Scientist: The target is a GNAT family N-acetyltransferase from Streptomyces: MPEIDLSDRSDPSPRIRIGRARFRDVDSFVDLLSLVNPGHPVPPLVLTALALRPGRLTHGDCLCLIARSGDRVVGALMASPPRWTDTHPLRPSLVRSVLYIGGVAVASGHRSHGIATGLLNMAEQHGRHAGLRLLTLEHPPAMTEFYTRLGYSAGQERLIVALPGPALQERKMPGHLSAVKRLDLGVGLATVPGAPAAIVTDLLPGCSLPPSARYRNGRLVT

The starting minibinder is: DGEFFSEYLKKLKKAVKKSFKWIEKSKGSPHIKRQQLEYLYSDVKRAVEKLLYYAKDEKEREEVLEFFEEFLEELDKAWKKVNKE

The two are predicted to dock like this:
């Protein structure tokens, strides 16, 4: 019987590796995201993004990230242009500026190991590299401090964005709050009298607010 | 490989079918359901545009266009059903 000499040449615990999901990850990706959004189908464009897997995030595309512990998928993040951009006349400009993080899920038993933070940081890196200026998301109230520590303006009653023409005011999921993170110092967050949330300004050229701006009867008035 | 492309389209068709069912079962008003159908159209149209851009040959292009034609037929049926509510 041959003798085998074994040497331990690896870390006793696997490192967490975060990167873009591949098409072969689709079932694990969908299963994890179903934990935070039961019953919601994965958008068809996500399947296409997994199949094509471009080297960089391109404007208007989905970003799909996965976290692995060894060979096991333990986290997932999905990001895409916000739905309010889909029919907006300025969509070509908006998809170059803003990205919505639609889901962040971490497997049970791995949640205290910084996986969600790692996924969010990687999404931010991809967004900055693509020249995006703003990240948006919705979160349960209990997560307000978590996102605040990550540099988000979190805990907002809604998303309000100053745009050419009428300002955007998007209703959030019931029971959720809005958060934004500026990736570009040229984007502003303004406190306006009467507003239920800070207003994102200068997301696009010409979207500053004058000092006289106020929020009345559910509308931004200048 | 044609087997991979066919399996991808099969998964995409299944996801679209689930999306139509989810919209039909949702608690939203007809206005909200129409908006959800518009979002689905937008997602699928953009997916088809990307697939056509990356298609390697005429067989792959034809399969993508067949999928899109079938999708548009199902979208029209769903749209009409919501408008009767």
């Amino acid at each position: 019987m041959p003798e085998i000499d074994l040497s331990d040449r690896s870390d006793p615990s696997p490192r967490i590796r975060i990167g873009r999901a591949r098409f072969r990850d689709v079932d694990s990706f969908v299963d994890l995201l179903s934990l935070v959004n039961p019953g919601h189908p994965v958008p068809p464009l996500v399947l296409t993004a997994l199949a094509l897997r471009p080297g960089r995030l391109t404007h208007g595309d989905c970003l799909c990230l996965i976290a692995r512990s060894g060979d096991r998928v333990v986290g997932a993040l999905m990001a895409s242009p916000p739905r309010w951009t889909d029919t907006h006349p300025l969509r070509p400009s908006l998809v170059r500026s803003v990205l919505y993080i639609g889901g962040v899920a971490v497997a049970s038993g791995h949640r205290s190991h910084g996986i969600a933070t790692g996924l969010l940081n990687m999404a931010e890196q991809h967004g900055r590299h693509a020249g995006l200026r703003l990240l948006t998301l919705e979160h349960p109230p209990a997560m307000t401090e978590f996102y605040t520590r990550l540099g988000y303006s979190a805990g907002q009653e809604r998303l309000i964005v100053a745009l050419p023409g009428p300002a955007l005011q998007e209703r959030k999921m019931p029971g959720h709050l809005s958060a934004v993170k500026r990736l570009d110092l040229g984007v502003g967050l303004a406190t306006v009298p009467g507003a239920p949330a800070a207003i994102v300004t200068d997301l696009l050229p010409g979207c500053s607010l004058p000092p006289s701006a106020r929020y009345r009867n559910g509308r931004l008035v200048t | 490989d044609g087997e991979f492309f066919s399996e991808y389209l099969k998964k995409l068709k299944k996801a679209v079918k689930k999306s139509f069912k989810w919209i039909e079962k949702s608690k939203g008003s007809p206005h909200i359901k129409r908006q959800q159908l518009e979002y689905l159209y937008s997602d699928v149209k953009r997916a088809v545009e990307k697939l056509l851009y990356y298609a390697k040959d005429e067989k792959e292009r034809e399969e993508v266009l067949e999928f899109f034609e079938e999708f548009l037929e199902e979208l029209d049926k769903a749209w009409k059903k919501v408008n009767k509510e």

All structures and changes in binding here are computed predictions, unconfirmed by measurement.

Estimate whether L12→R/W22→S in the binder improves, impairs or maintains binding.

Colleague: It likely impairs it severely. On the binder's first helix, L12 rests against target P44, while W22 covers target H40 and P41 and hydrogen-bonds to the G39 backbone. The mutant cannot be placed reliably. Putting a charge by proline or removing the broad ring could each be responsible.

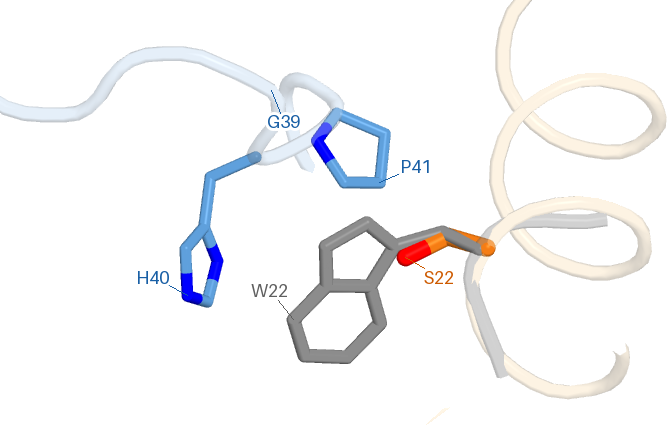
W22→S laid onto the earlier pose near target G39, H40 and P41, with the old side chain gray, the new one orange and target residues blue. Here and below, any dashes link polar atoms that lie close in one sampled model; only those that persist from model to model count as bonds in the text.

Scientist: Is the interaction likely to be reinforced by G2→I/F4→M/S19→T?

Colleague: Yes, likely reinforced, and this becomes the reference. In the binder's opening loop, I2 grazes target A51, which glycine did not steadily reach, and M4 keeps phenylalanine's contact with target F23. On the first helix, T19 settles against target P41, which serine only brushed. Added nonpolar contact may help, though the replacements share the credit.

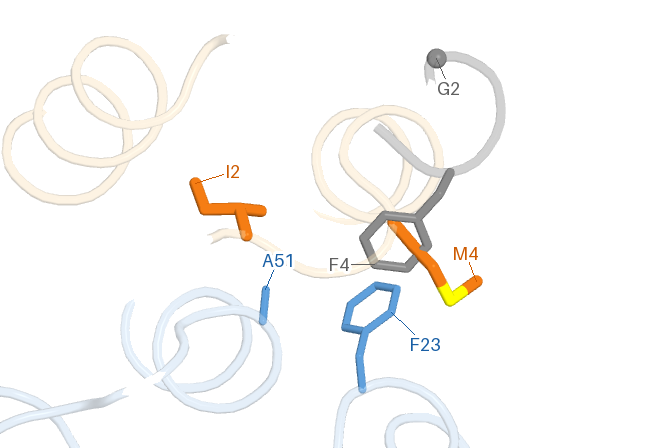
F4→M and G2→I with target F23 and A51.

Scientist: Tag the prediction for K18→M/T19→D/D43→P as better, worse or tie.

Colleague: Much worse, with no dependable binding mode. Binder K18 and T19 border target P41, and D43, on the second helix, lies against target P44 and L45 and forms a salt bridge with R83. Proline would remove that charge and could distort the helix, while aspartate at 19 may suit the nonpolar ring poorly.

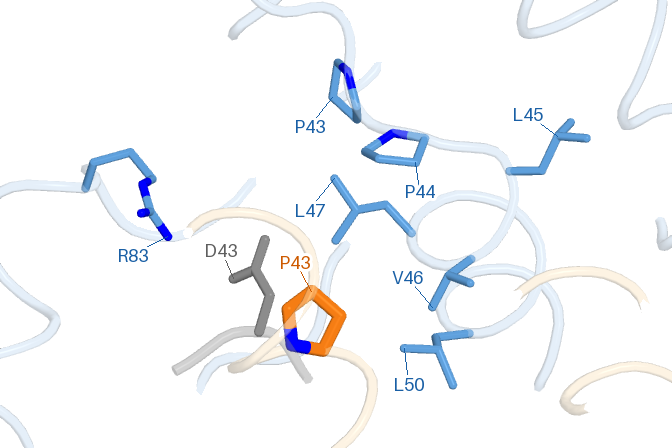
D43→P with target residues including P44, L45 and R83.

Scientist: Would you expect I2→L/K11→M/L12→H to improve, impair or maintain binding?

Colleague: I expect it to impair binding greatly. Binder L2 loses the light touch on target A51. M11 stays against target F23 and V26 and adds L47, but gives up lysine's salt bridge to D27. H12 gains hydrogen bonds to target T48 and the P44 backbone, while the binder's second helix loses some contact. The new bonds may not repay the lost charge pair and the burial of a polar ring.

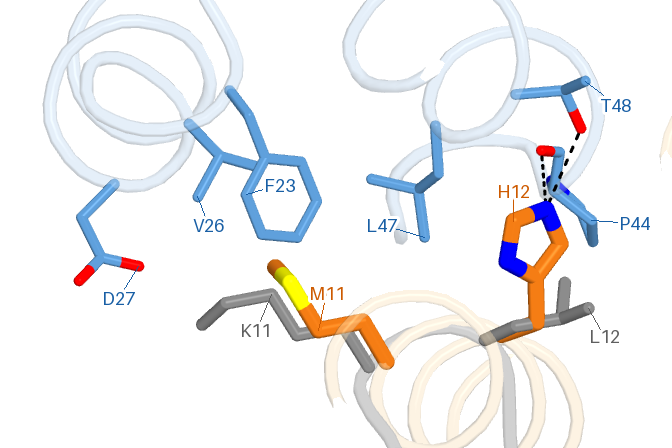
K11→M and L12→H with target F23, V26, D27, P44, L47 and T48.

Scientist: Is E3→F/Y8→R likely to strengthen the interaction?

Colleague: No, it likely undermines it badly, and the binder shifts to another pose. Binder Y8 sat among target F23, L47, T48 and A51; arginine instead lies by target L52 and the like-charged R53. Binder position 3 loses its backbone hydrogen bond to target A51. The largely nonpolar patch around F23 probably accepts a charge poorly.

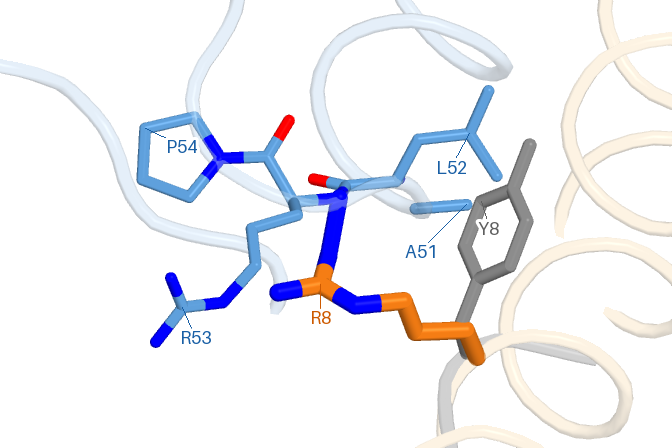
Y8→R near target A51, L52, R53 and P54, with the old binder laid onto the new pose.

Scientist: Better, worse or tie for E7→Q/Y8→W/Y39→R?

Colleague: Predicted far worse, and no convincing complex forms. Binder E7 and Y8 both meet target F23, and Y39, on the second helix, leans on target R83 and D86. Tryptophan may be too bulky at 8, and arginine at 39 could repel target R83.

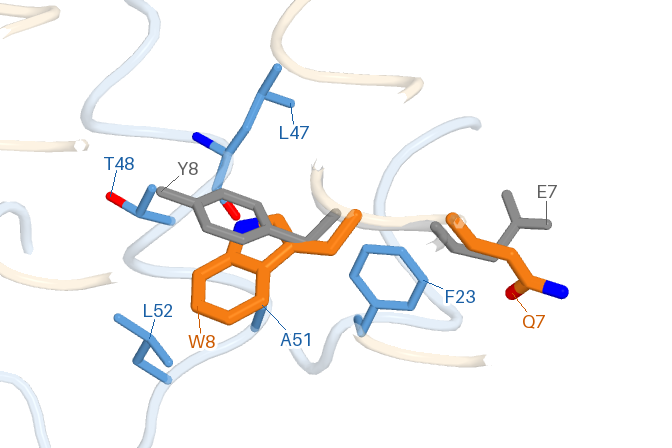
Y8→W and E7→Q with target F23, L47, T48, A51 and L52.

Scientist: Estimate the effect of D1→S/E3→F/A15→F on binding.

Colleague: It likely impairs it. On the first helix, F15 reaches target V30, V42 and L47, where alanine made only glancing contacts. Binder S1 skims target R53 instead of A51 and L52, and F3 trades the backbone bond to target A51 for a faint touch on F23. That lost bond may matter, but the contacts do not settle it.

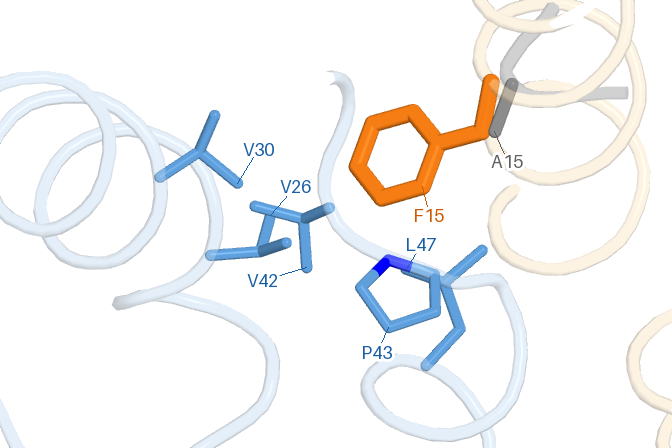
A15→F with target residues including V30, V42 and L47.

Scientist: Is the interaction likely to be reinforced by Y8→A/D43→N/E63→A?

Colleague: No, likely much weakened, leaving the binder's position uncertain. Alanine at 8 would leave the space beside target F23 and L47 mostly empty, and asparagine at 43 lacks the charge to pair with target R83. Binder E63, on the third helix, had no lasting contact, so I suspect the other replacements.

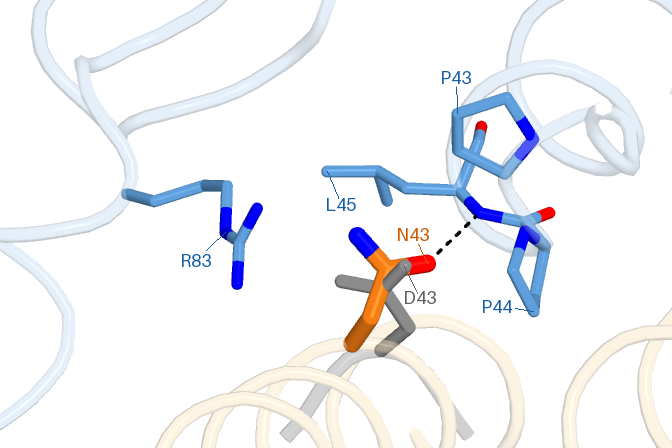
D43→N with target P43, P44, L45 and R83.

Scientist: Which tag do you predict for Y8→L/W22→R?

Colleague: Better, by a wide margin, making this the reference. Binder L8 keeps tyrosine's contacts with target F23, L47, T48 and A51, without the hydrogen bond to T48. Binder R22 stays against target H40 but leaves P41. Elsewhere, binder E3 gains a salt bridge to the target's own R22 and contact with F23, while binder K11 and L40 lose some packing. Leucine may fit more comfortably and let the opening loop settle, though neither replacement is isolated.

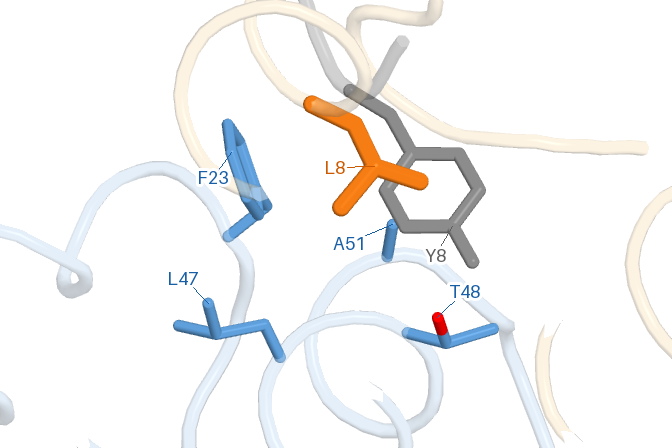
Y8→L with target F23, L47, T48 and A51.

Scientist: Does M4→L/K11→A/Y39→K likely improve, impair or maintain binding?

Colleague: It likely impairs it sharply, and no trustworthy pose emerges. Binder M4 touched target F23, and leucine is a mild change there. More suspect are alanine at 11, which cannot pair with target D27, and lysine at 39, which brings positive charge toward target R83.

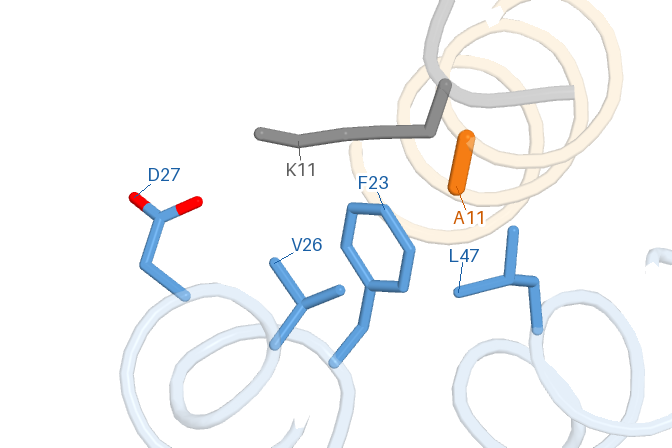
K11→A laid onto the earlier pose near target F23, V26, D27 and L47.

Scientist: Would Q36→E/E38→I/S42→E be expected to reinforce the interaction?

Colleague: Yes, likely reinforced, and it is now the reference. All lie on the second helix. Binder E36 forms salt bridges with target R83 and R171, where glutamine had no consistent partner. I38 newly brushes target T87, and E42 extends serine's contact with target D86 to T87. An acid facing arginines is the most appealing explanation, but remains an inference.

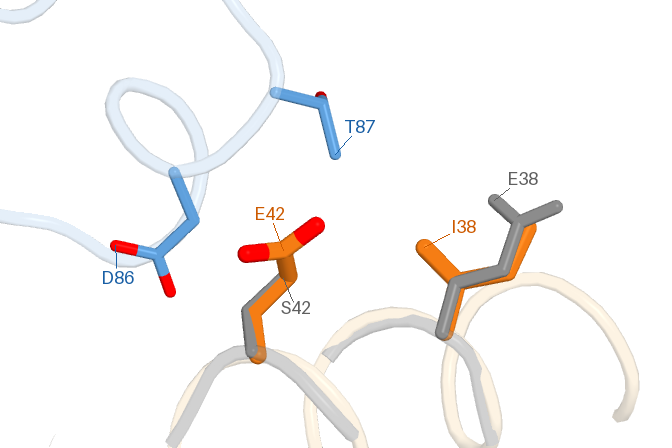
S42→E and E38→I with target D86 and T87.

Scientist: Tag R22→L/E42→Y as better, worse or tie.

Colleague: A predicted tie, so the reference stays. Binder L22 still touches target H40, shedding both arginine's hydrogen bond to it and a like-charge approach to target R83. Binder Y42 meets target D86 and T87 as glutamate did. Neither position seems to need its charge, unless opposing effects cancel.

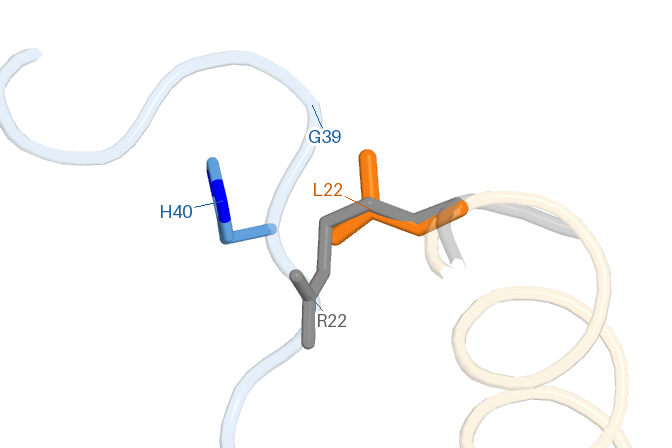
R22→L with target G39 and H40.

Scientist: Estimate whether E7→R/A15→L/Y54→S improves, impairs or maintains binding.

Colleague: It likely impairs it heavily. Binder R7 still meets target F23, S54 on the second helix still meets target L52, and L15 presses on target P41, V42, P44 and L47. Yet binder E3 loses its hold on target R22, F23 and A51. Extra bulk at 15 might displace the first helix, which would also fit the phenylalanine mutant.

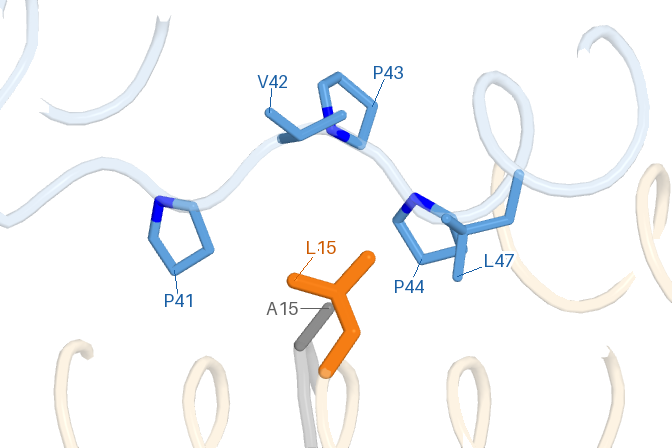
A15→L with target P41, V42, P43, P44 and L47.

Scientist: Is binding likely to be reinforced by I2→L/K11→E/K18→Y?

Colleague: No, likely undermined severely. Binder E11 replaces the salt bridge to target D27 with like charges side by side, a plausible cause. Y18 keeps lysine's contact with target P41, while L2 slips away from target A51 and L52. Binder D43 gains a salt bridge to target R83, but E3 again loses its anchoring contacts.

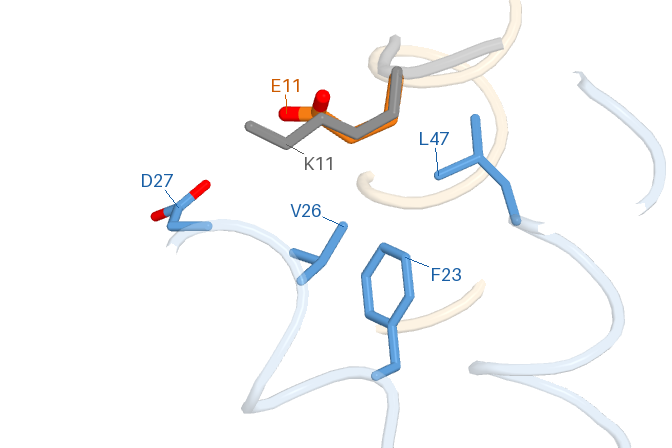
K11→E with target F23, V26, D27 and L47.

Scientist: Is Y39→F/E42→S/Y54→F predicted to be better, worse or a tie?

Colleague: Worse. Binder F39 keeps target R83 but loses W84, S42 keeps target D86 but loses T87, and F54 remains against target L52. Binder E3 also lets go of target R22 and A51. Trimming these side chains may thin the interface too much, though no single one can be blamed.

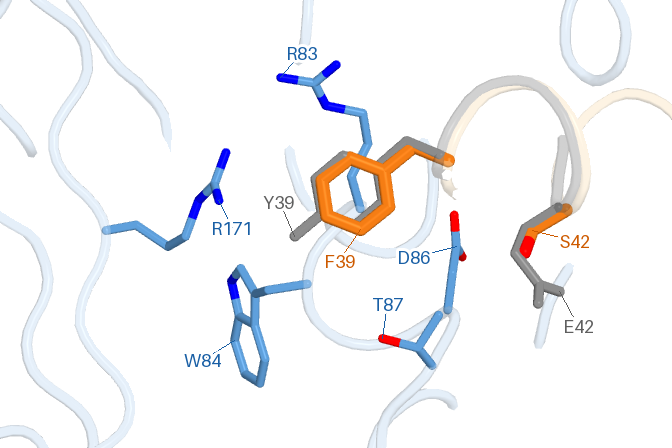
Y39→F and E42→S with target R83, W84, D86, T87 and R171.

Scientist: What is your estimate for D1→S/Q35→N/R46→F?

Colleague: It likely maintains binding, and the reference is unchanged. On the second helix, F46 preserves arginine's packing with target L45, D86 and R91. The salt bridge and hydrogen bond to D86 go, as does binder E36's pairing with target R171, but relief of repulsion from target R91 may compensate. Binder S1 remains marginal, and position 35 has no regular partner either way.

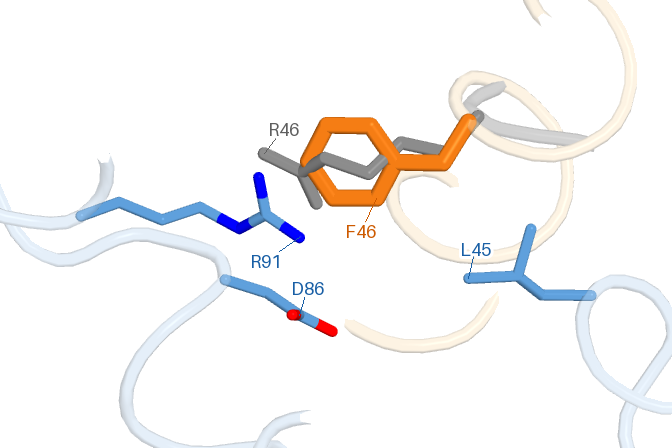
R46→F with target L45, D86 and R91.

Scientist: Is I32→Y/E42→R/Y54→I likely to reinforce the interaction?

Colleague: No, it likely weakens it greatly. Binder Y32 loses isoleucine's slight touch on target R171, R42 only skims target D86 and T87, and I54 hardly reaches target L52. Binder E3 comes loose as well. Arginine might seem a natural partner for D86, but it forms no salt bridge here, and the general loss of packing may explain the drop.

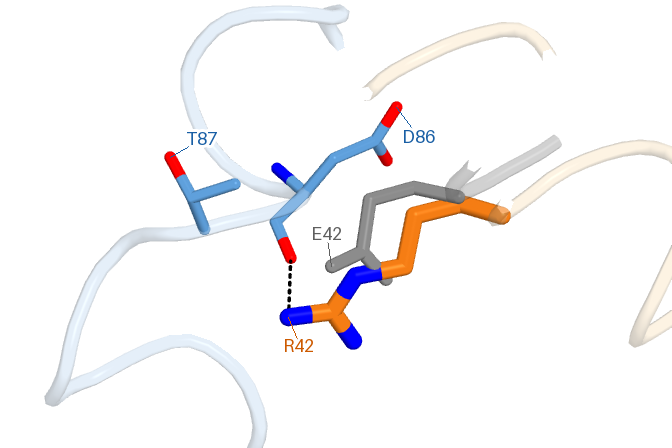
E42→R with target D86 and T87.

Scientist: Give a predicted tag for E3→Q/L12→Y/R46→Y.

Colleague: Far worse. Binder Q3 loses glutamate's contacts, including the salt bridge to target R22. Y12 adds hydrogen bonds around target P44 and T48, but binder L8 loses T48. Y46 turns from target D86 and R91 to hydrogen-bond with D61, and binder E36 loses its salt bridges. As with histidine at 12, new hydrogen bonds may come at the cost of the surrounding fit.

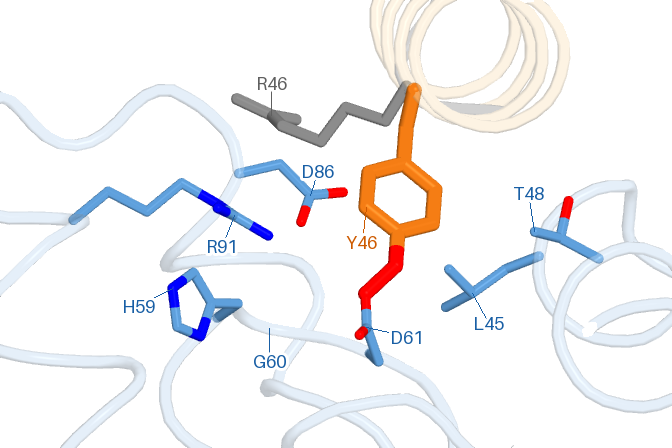
R46→Y with target residues including L45, D61, D86 and R91.

Scientist: Which design comes out best overall?

Colleague: The reference carrying G2→I/F4→M/S19→T, Y8→L/W22→R and Q36→E/E38→I/S42→E. It is predicted to bind far better than the start, with a confidently modelled interface.

Its sequence is: DIEMFSELLKKLKKAVKKTFKRIEKSKGSPHIKRQELIYLYEDVKRAVEKLLYYAKDEKEREEVLEFFEEFLEELDKAWKKVNKE

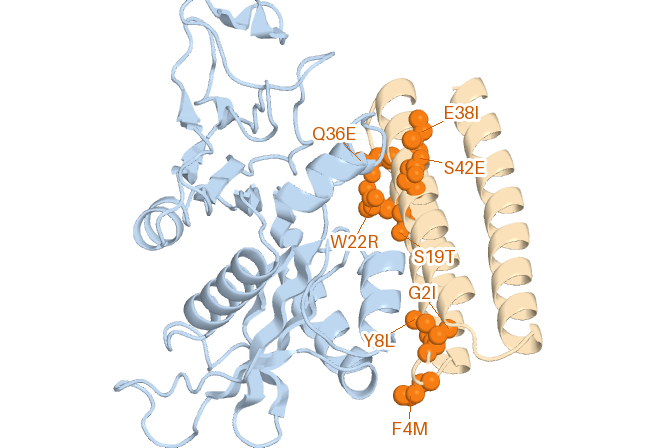
The whole final complex, with the target pale blue, the binder pale orange and side chains that differ from the start as orange spheres.

Scientist: What does this target want from a binder?

Colleague: The predictions favor a compact nonpolar center, with binder L8 and L12 against target F23, P44, L47, T48 and A51, and M4 beside F23. Around it they favor matched charges: binder E3 with target R22, K11 with D27, E36 with R83 and R171, and K50 with D61. Binder D43 against target P44 and L45 is worth keeping, as are the tyrosines at 39 and 54, by target W84 and L52. Binder positions 22, 42 and 46 are more tolerant, accepting leucine, tyrosine and phenylalanine respectively.

They disfavor charge or extremes of size at binder position 8, polar or charged groups at 12, bulk at 15, positive charge at 39, proline at 43, and loss of E3 or K11. Since replacements always come in groups, each of these preferences is an inference.